Mutating a minibinder against the zinc-dependent sulfurtransferase SufU

Target, SufU: MNGLDSLYQELILDHSKHPHGQGLSPEEGRTASSHQHNPMCGDDITLRVRVDEAGERIVDLSWEGSGCSISQASASMLAALIEEDGGEAGLPREDAVKLIDGFREALRSRGAIPLDEETFADAAALSGVSKFSARVKCAMLAWVALEDALARA

Starting binder: GQHARDEARNDRIIEILLEILDVLDGFRREMRARAAREGRSSEAHERLHDLWQDQFDETTRMVGRAGSLEEKERIYRDYRDWLRLQVALQ

Predicted starting complex, target first:
């Protein structure tokens, strides 16, 4: 992180322009989807998760939707993070839940808890939105969708 | 003191960055909606949006060379104001 501890708009714009995980995967195997909408800014996302047969690991995450660059970048950053942390075997469901809980805690902290780059990778670029409550909703949308999809899977 | 003033200015810089993102997002959304209503392509406006994004990245490089938080804020504020004018002219 540079010395500003802020918003890294170059990374946000790159993710919004070149999104990871965009394009819904087929509903094959053990899948669940979540549709989330933020009427304040018009953000809309459908996120689909596939877990293994035991329901223990996320083996695919895909999404589609429209919205502001913050919400689009956040969805892309989440997809990249789940893929990186999971590797070939897939990310344990409980680890994804921990990531979601940690991200929510940091973004609702009003700047008291930064997003740790070691834990959140590119999503740490969103740390600066926690002081701006309307933006917290934009940044959280995909993560709420994942939480809901995992609860259904 | 000086630490609190620096924090307040850093928060203001983040706010300006978010305002710039809002202007860019709003322009793209409005131009796409207008093109759909009129049965026309939005491609020219999409290219303009891309150009303004590239200029925003260049502005960030200028900010990286600035010697003070006050100068960083001024550079971003000036770009935001310029961008708002460009959007209004469309």
């Amino acid at each position: 992180m540079n010395g500003l501890d802020s918003l890294y708009q170059e990374l946000i714009l790159d993710h919004s322009k070149h999104p990871h995980g965009q394009g819904l995967s087929p509903e094959e195997g053990r899948t669940a989807s979540s549709h989330q909408h933020n009427p304040m800014c018009g953000d809309d996302i459908t996120l689909r998760v596939r877990v293994d047969e035991a329901g223990e690991r996320i083996v695919d995450l895909s999404w589609e939707g429209s919205g502001c660059s913050i919400s689009q970048a956040s969805a892309s950053m989440l997809a990249a993070l789940i893929e990186e942390d999971g590797g070939e075997a897939g990310l344990p469901r409980e680890d994804a839940v921990k990531l979601i809980d940690g991200f929510r805690e940091a973004l609702r902290s009003r700047g008291a808890i930064p997003l740790d780059e070691e834990t959140f990778a590119d999503a740490a670029a969103l740390s600066g939105v926690s002081k701006f409550s309307a933006r917290v909703k934009c940044a959280m949308l995909a993560w709420v969708a994942l939480e809901d999809a995992l609860a259904r899977a | 003191g000086q630490h609190a003033r620096d924090e307040a200015r850093n928060d203001r810089i983040i706010e300006i960055l978010l305002e710039i993102l809002d202007v860019l997002d709003g322009f793209r959304r409005e131009m796409r909606a207008r093109a759909a209503r009129e049965g026309r392509s939005s491609e020219a406006h999409e290219r303009l949006h891309d150009l303004w994004q590239d200029q925003f990245d260049e502005t960030t490089r200028m900010v990286g060379r600035a010697g003070s938080l006050e100068e960083k804020e001024r550079i971003y504020r000036d770009y935001r104001d310029w961008l708002r004018l460009q959007v209004a002219l469309q």

Every structure and every effect on binding described here is computed rather than measured.

Q: Binder D25 touches target C68 and hydrogen-bonds to S69, while binder Y76 hydrogen-bonds to target Q9. Is binding lost with D25L and Y76H?

A: Yes, predicted binding declines sharply, and the starting design remains the incumbent, the best so far. No reliable pose emerges. Leucine cannot make aspartate's hydrogen bonds, though either mutation could be responsible.

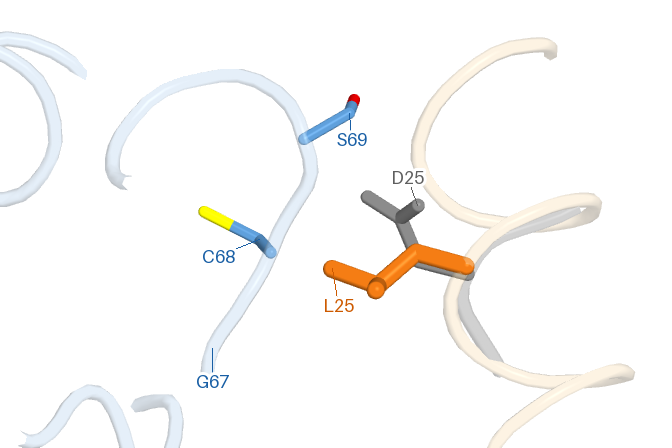
D25L overlaid on the earlier pose by target G67, C68 and S69, with the old side chain gray, the new orange and the target blue. Throughout, dashed lines are the polar contacts of just the one model drawn; the description keeps to bonds found in a majority of the models.

Q: Binder I14 touches target L7, G128 and F132, binder L17 touches target L7, and binder T60 hydrogen-bonds to target Q9. What verdict would you give I14M, L17Q and T60K?

A: Neutral; predicted binding is about flat, and the incumbent stays. M14 trades target L7 for G3 and L4, Q17 hydrogen-bonds to target Q9 and the L4 backbone, and K60 pairs with target E10. The new polar contacts may offset lost hydrophobic packing.

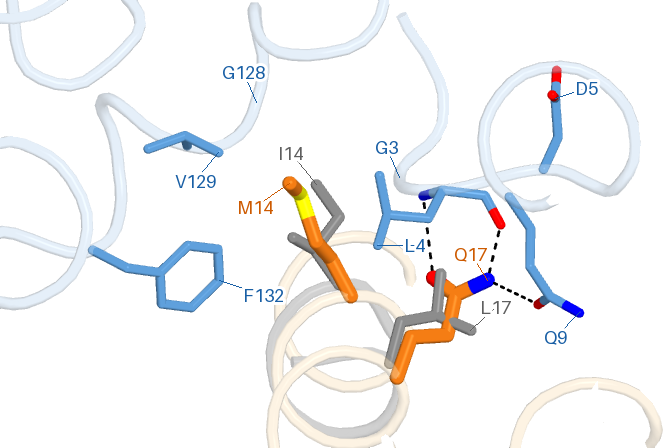
I14M and L17Q near target G3, L4, Q9, G128 and F132.

Q: Binder L17 rests on target L7, and binder F56 on target Q9 and L13. Do L17F and F56L make a better or a worse binder?

A: A far better one in the prediction, and the new incumbent. The pose shifts: F17 covers target Q9, I12 and L13, L56 keeps target L13, and binder L18 reaches target I70. The ring may fit this largely hydrophobic patch better from position 17, though neither mutation is tested alone.

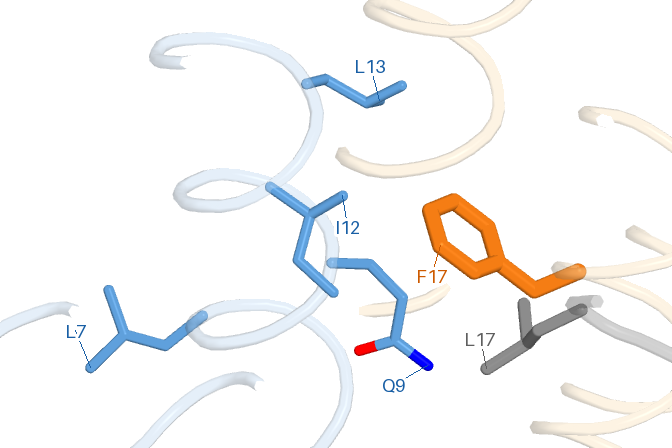
L17F with target L7, Q9, I12 and L13.

Q: Binder E7 forms a salt bridge with target K131, and binder G64 grazes target S6. How do you expect E7W and G64Q to affect complex formation?

A: It is predicted to be disfavoured, so neither is kept. W7 finds no lasting contact, while Q64 hydrogen-bonds to target E10. Losing the charge pair probably outweighs that new bond.

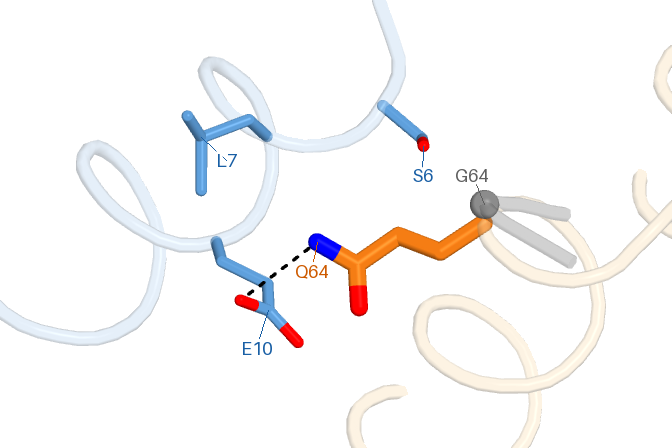
G64Q with target S6, L7 and E10.

Q: Binder F17 lies against target Q9, I12 and L13, and binder T60 against target Q9, E10 and L13. Is binding lost with F17I and T60R?

A: Yes, predicted binding falls steeply, and the incumbent stands. The pose is too uncertain to assign contacts. Removing the ring may leave a gap, or the long arginine may crowd the interface.

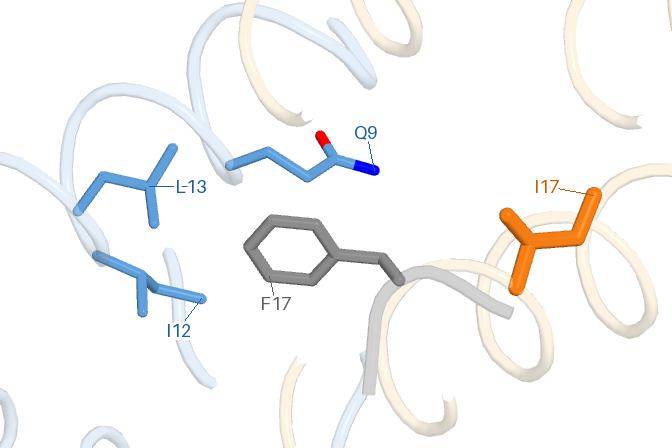
F17I overlaid on the earlier pose by target Q9, I12 and L13.

Q: Binder L18, on the first helix, nestles among target I70, F132 and R135, while binder L69, on the third, brushes target D5. What is your verdict on L18Q and L69N?

A: Strongly unfavourable; modelled binding goes down, and both are discarded. Q18 retains only target F132, and N69 has no stable partner. A polar amide seems poorly suited to leucine's greasy niche.

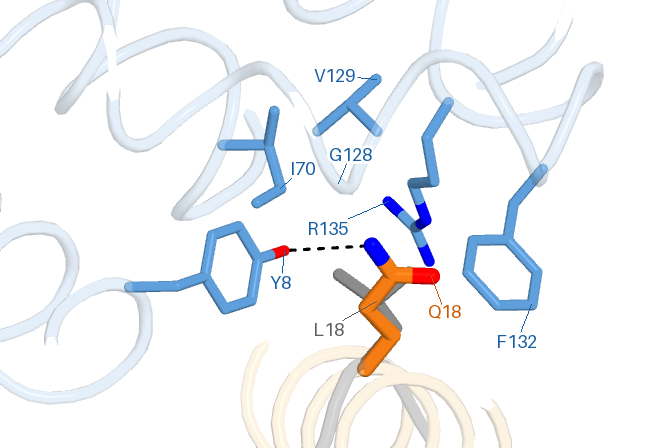
L18Q amid target residues including I70, F132 and R135.

Q: On the binder's second helix, Q53 touches target K17 and D57 forms a salt bridge with it. Would Q53F and D57V give a better or a worse binder?

A: A better binder is predicted, and it becomes the incumbent. Both new side chains meet target L13, and F53 also lies along target K17. Burying that leucine plausibly repays the loss of D57's salt bridge.

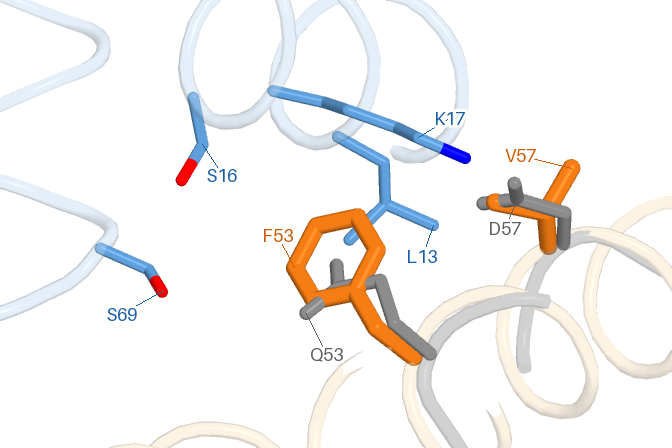
Q53F and D57V with target L13, S16, K17 and S69.

Q: Binder L21 sits against target S69 and I70, and binder L56 against target L13. What do you predict for complex formation with L21Y and L56Q?

A: It is predicted to be heavily disfavoured, and the incumbent holds. Y21 adds contact with target I12 and L13, hydrogen-bonding to S16 and the I12 backbone, while Q56 still meets target L13. These gains do not explain the result. Crowding at 21, polarity at 56 or the loss of binder E7's bridge to target K131 may contribute.

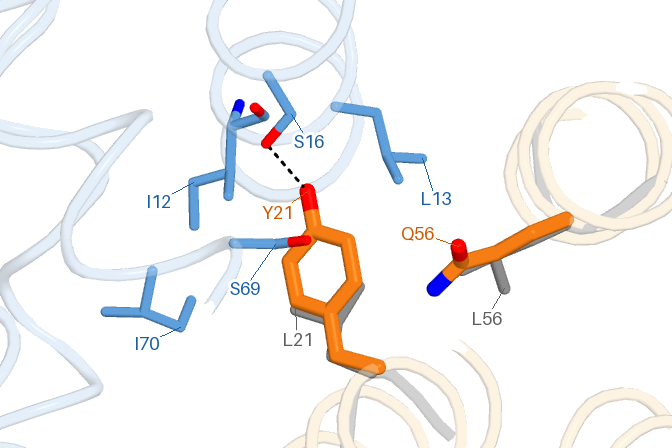
L21Y and L56Q with target I12, L13, S16, S69 and I70.

Q: Binder F17 covers target Q9, I12 and L13, and binder Y76 now only skims target Q9. Is binding lost with F17Y and Y76Q?

A: Yes, computed binding declines, so neither is carried forward. Y17 touches target L4 and bonds to the Q9 backbone but leaves I12 and L13; Q76 hydrogen-bonds to target Q9. The hydroxyl may draw the ring at 17 off its hydrophobic seat.

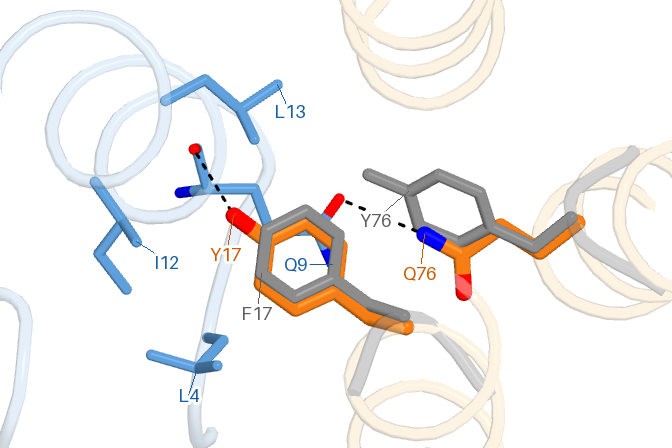
F17Y and Y76Q with target L4, Q9, I12 and L13.

Q: Binder I14 contacts target G128 and F132, binder R61 pairs with target E10, and binder Y76 grazes target Q9. How would you judge I14V, R61V and Y76F?

A: Unfavourable; predicted binding goes down, leaving the incumbent in place. V14 loses target G128, V61 scarcely reaches target E10, and F76 rests on target Q9. Shorter reach at 14 and the missing salt bridge are both plausible costs.

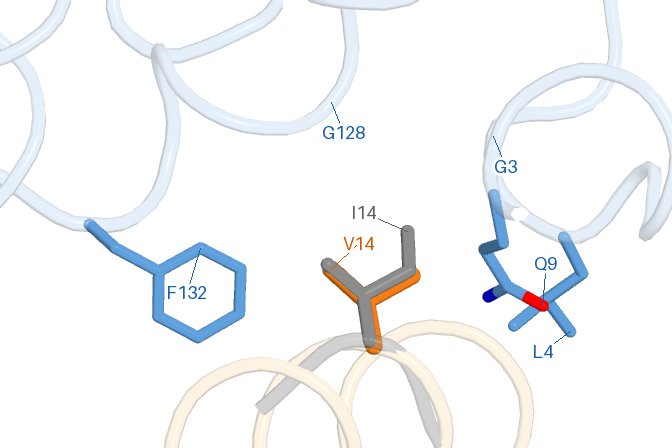
I14V with target G3, L4, Q9, G128 and F132.

Q: Binder F17 spans target Q9, I12 and L13, while binder G64 brushes target S6. Do F17L and G64S make the binder better or worse?

A: Worse, by prediction, and both are dropped. L17 holds only target Q9, S64 lightly touches target S6 and E10, and binder L21 loses target I70. Leucine appears too small to replace the ring.

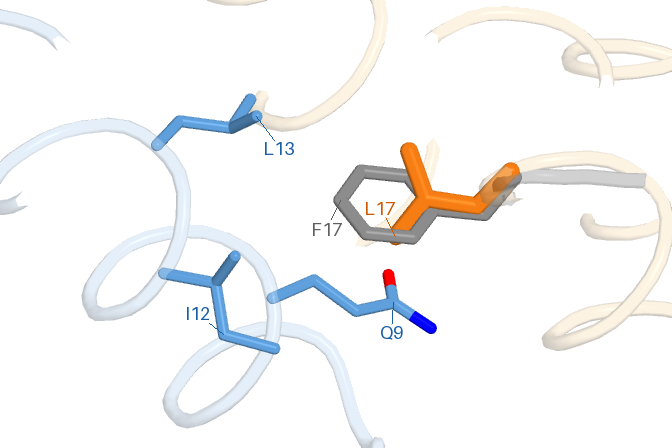
F17L with target Q9, I12 and L13.

Q: Binder F53 leans on target L13 and K17, and binder Y76 skims target Q9. How should F53N and Y76T affect complex formation?

A: It is predicted to be strongly disfavoured, so the incumbent stays. N53 hardly reaches target L13 and K17, and T76 makes no persistent contact. Swapping rings for small polar groups probably removes useful packing.

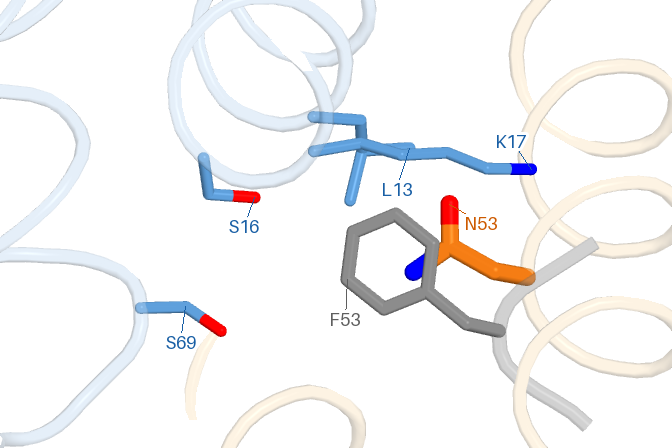
F53N with target L13, S16, K17 and S69.

Q: Binder L21 meets target S69 and I70, binder R29 has no regular partner, and binder R61 pairs with target E10. Is binding lost with L21F, R29P and R61Q?

A: Yes, modelled binding drops greatly, and none is kept. F21 adds target I12 and L13, P29 stays out of contact, and Q61 loses the salt bridge. Proline may also disrupt the first helix, so the bulk at 21 cannot be singled out.

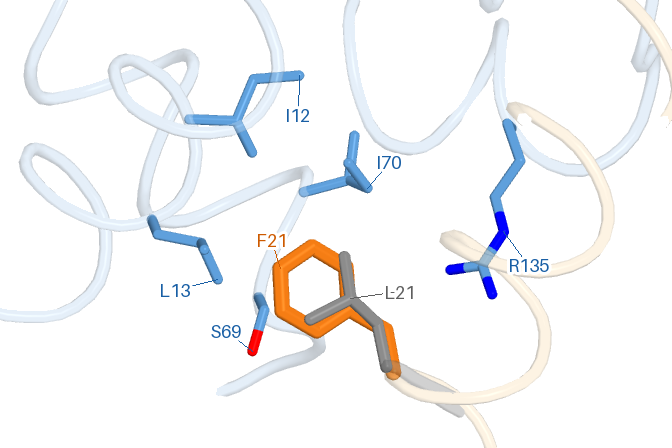
L21F with target I12, L13, S69, I70 and R135.

Q: Binder F17 sits over target Q9, I12 and L13, with binder Y76 just reaching target Q9. What verdict do F17L and Y76S earn?

A: Very unfavourable; predicted binding goes far down, and the incumbent remains. L17 again keeps only target Q9, and S76 has no stable contact. This step fares worse than F17L with G64S, suggesting that Y76 matters more than its light contact implies.

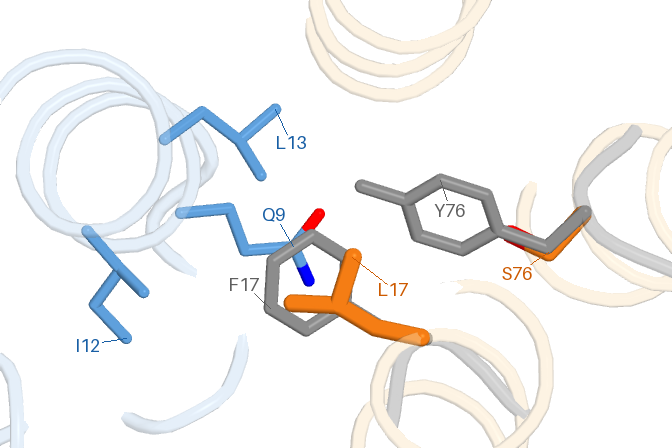
F17L and Y76S with target Q9, I12 and L13.

Q: Binder I14 touches target G128 and F132, and binder F17 touches target Q9, I12 and L13. Could you assess whether I14V and F17I yield a better or a worse binder?

A: A much worse one is predicted, and it is set aside. V14 keeps only target F132, I17 keeps only target Q9, and binder L21 loses target I70. Shrinking neighbours on one helix face probably loosens the hydrophobic centre of the interface.

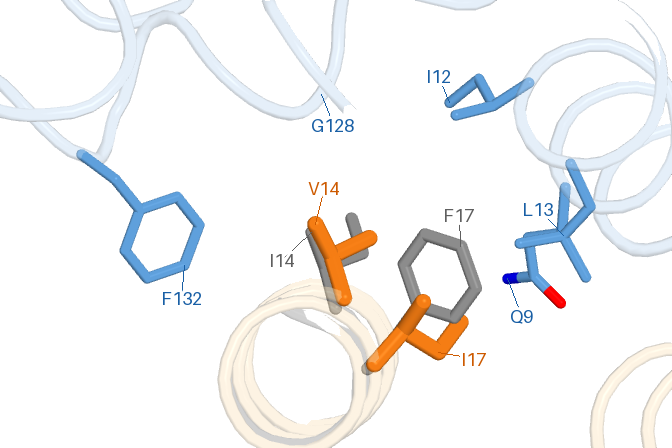
I14V and F17I with target Q9, I12, L13, G128 and F132.

Q: Binder N10, K72 and L85 make no lasting contact with the target. What do you predict for complex formation with N10R, K72Q and L85A?

A: It is predicted to be favoured, giving a new incumbent. R10 forms a salt bridge with target D5, Q72 brushes target M1 and N2, and A85 remains out of contact. Binder Y76 also settles against target Q9 with a hydrogen bond. The added charge pair is a likely contributor, though this step does not isolate it.

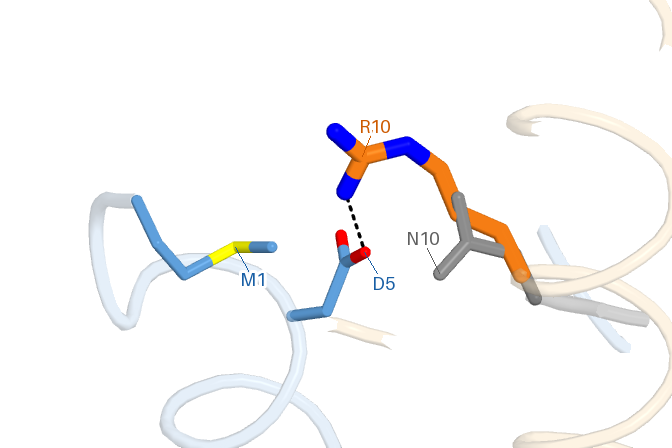
N10R with target M1 and D5.

Q: Binder D25 touches target C68 and hydrogen-bonds to the side chain and backbone of S69, while binder Y76 bonds to target Q9. Is binding lost with D25E and Y76I?

A: Yes, predicted binding declines sharply, and both are rejected. E25 keeps the backbone bond and pairs with target R135 but loses the S69 side chain; I76 only grazes target Q9. The new salt bridge seemingly cannot replace the lost hydrogen bonds and packing.

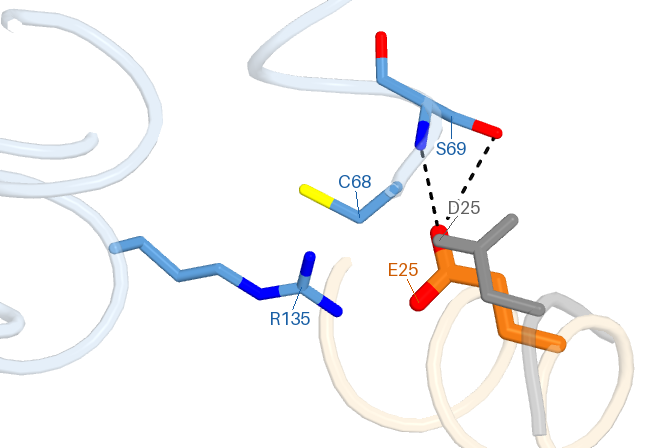
D25E with target C68, S69 and R135.

Q: Binder D22 pairs with target R135, binder D25 holds the target loop at C68 and S69, and binder G64 skims target G3 and S6. What is your verdict on D22E, D25G and G64T?

A: Unfavourable; computed binding goes down, and the incumbent stands. E22 scarcely meets target R135, and G25 lets go of the loop. T64 hydrogen-bonds to target E10, which loses its bridge to binder R61. The loss of these polar anchors probably underlies the decline.

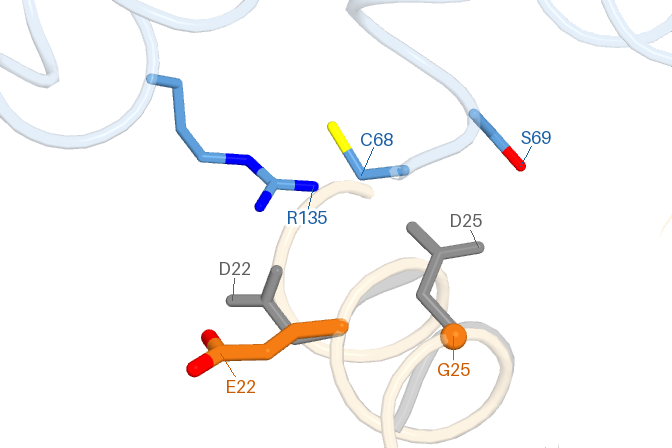
D25G and D22E with target C68, S69 and R135.

The best design overall carries N10R, L17F, Q53F, F56L, D57V, K72Q and L85A, and is predicted to bind far better than the start.

Its sequence: GQHARDEARRDRIIEIFLEILDVLDGFRREMRARAAREGRSSEAHERLHDLWFDQLVETTRMVGRAGSLEEQERIYRDYRDWLRAQVALQ

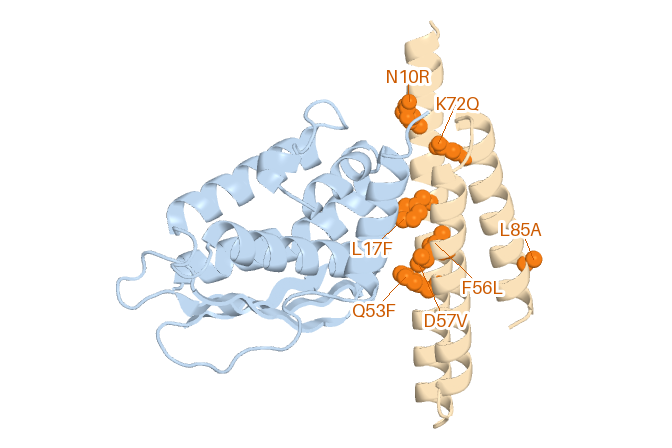
The final complex, with the target pale blue, the binder pale orange and side chains that differ from the start as orange spheres.

Against SufU, the predictions favour a hydrophobic centre, although mutations always come in groups here and individual roles are inferred. On the binder's first helix, that means phenylalanine at 17 over target Q9, I12 and L13, isoleucine at 14 against target G128 and F132, and leucines at 18 and 21 around target I70. On the second, nonpolar F53, L56 and V57 surround target L13.

Around that centre, they favour matched polar partners: aspartate at binder 25 for target S69, aspartate at 22 for target R135, and tyrosine at 76 for target Q9. Binder R10 and R61 pair with target D5 and E10, binder E7 and D11 with target K131, and binder D54 with target K17.

The predictions argue against shrinking binder positions 14 or 17, adding a hydroxyl to F17, placing a ring at 21, putting polar groups at 18, 53 or 56, or introducing proline into a helix. Every step that replaces binder D25 or Y76 also lowers predicted binding, even when new contacts appear.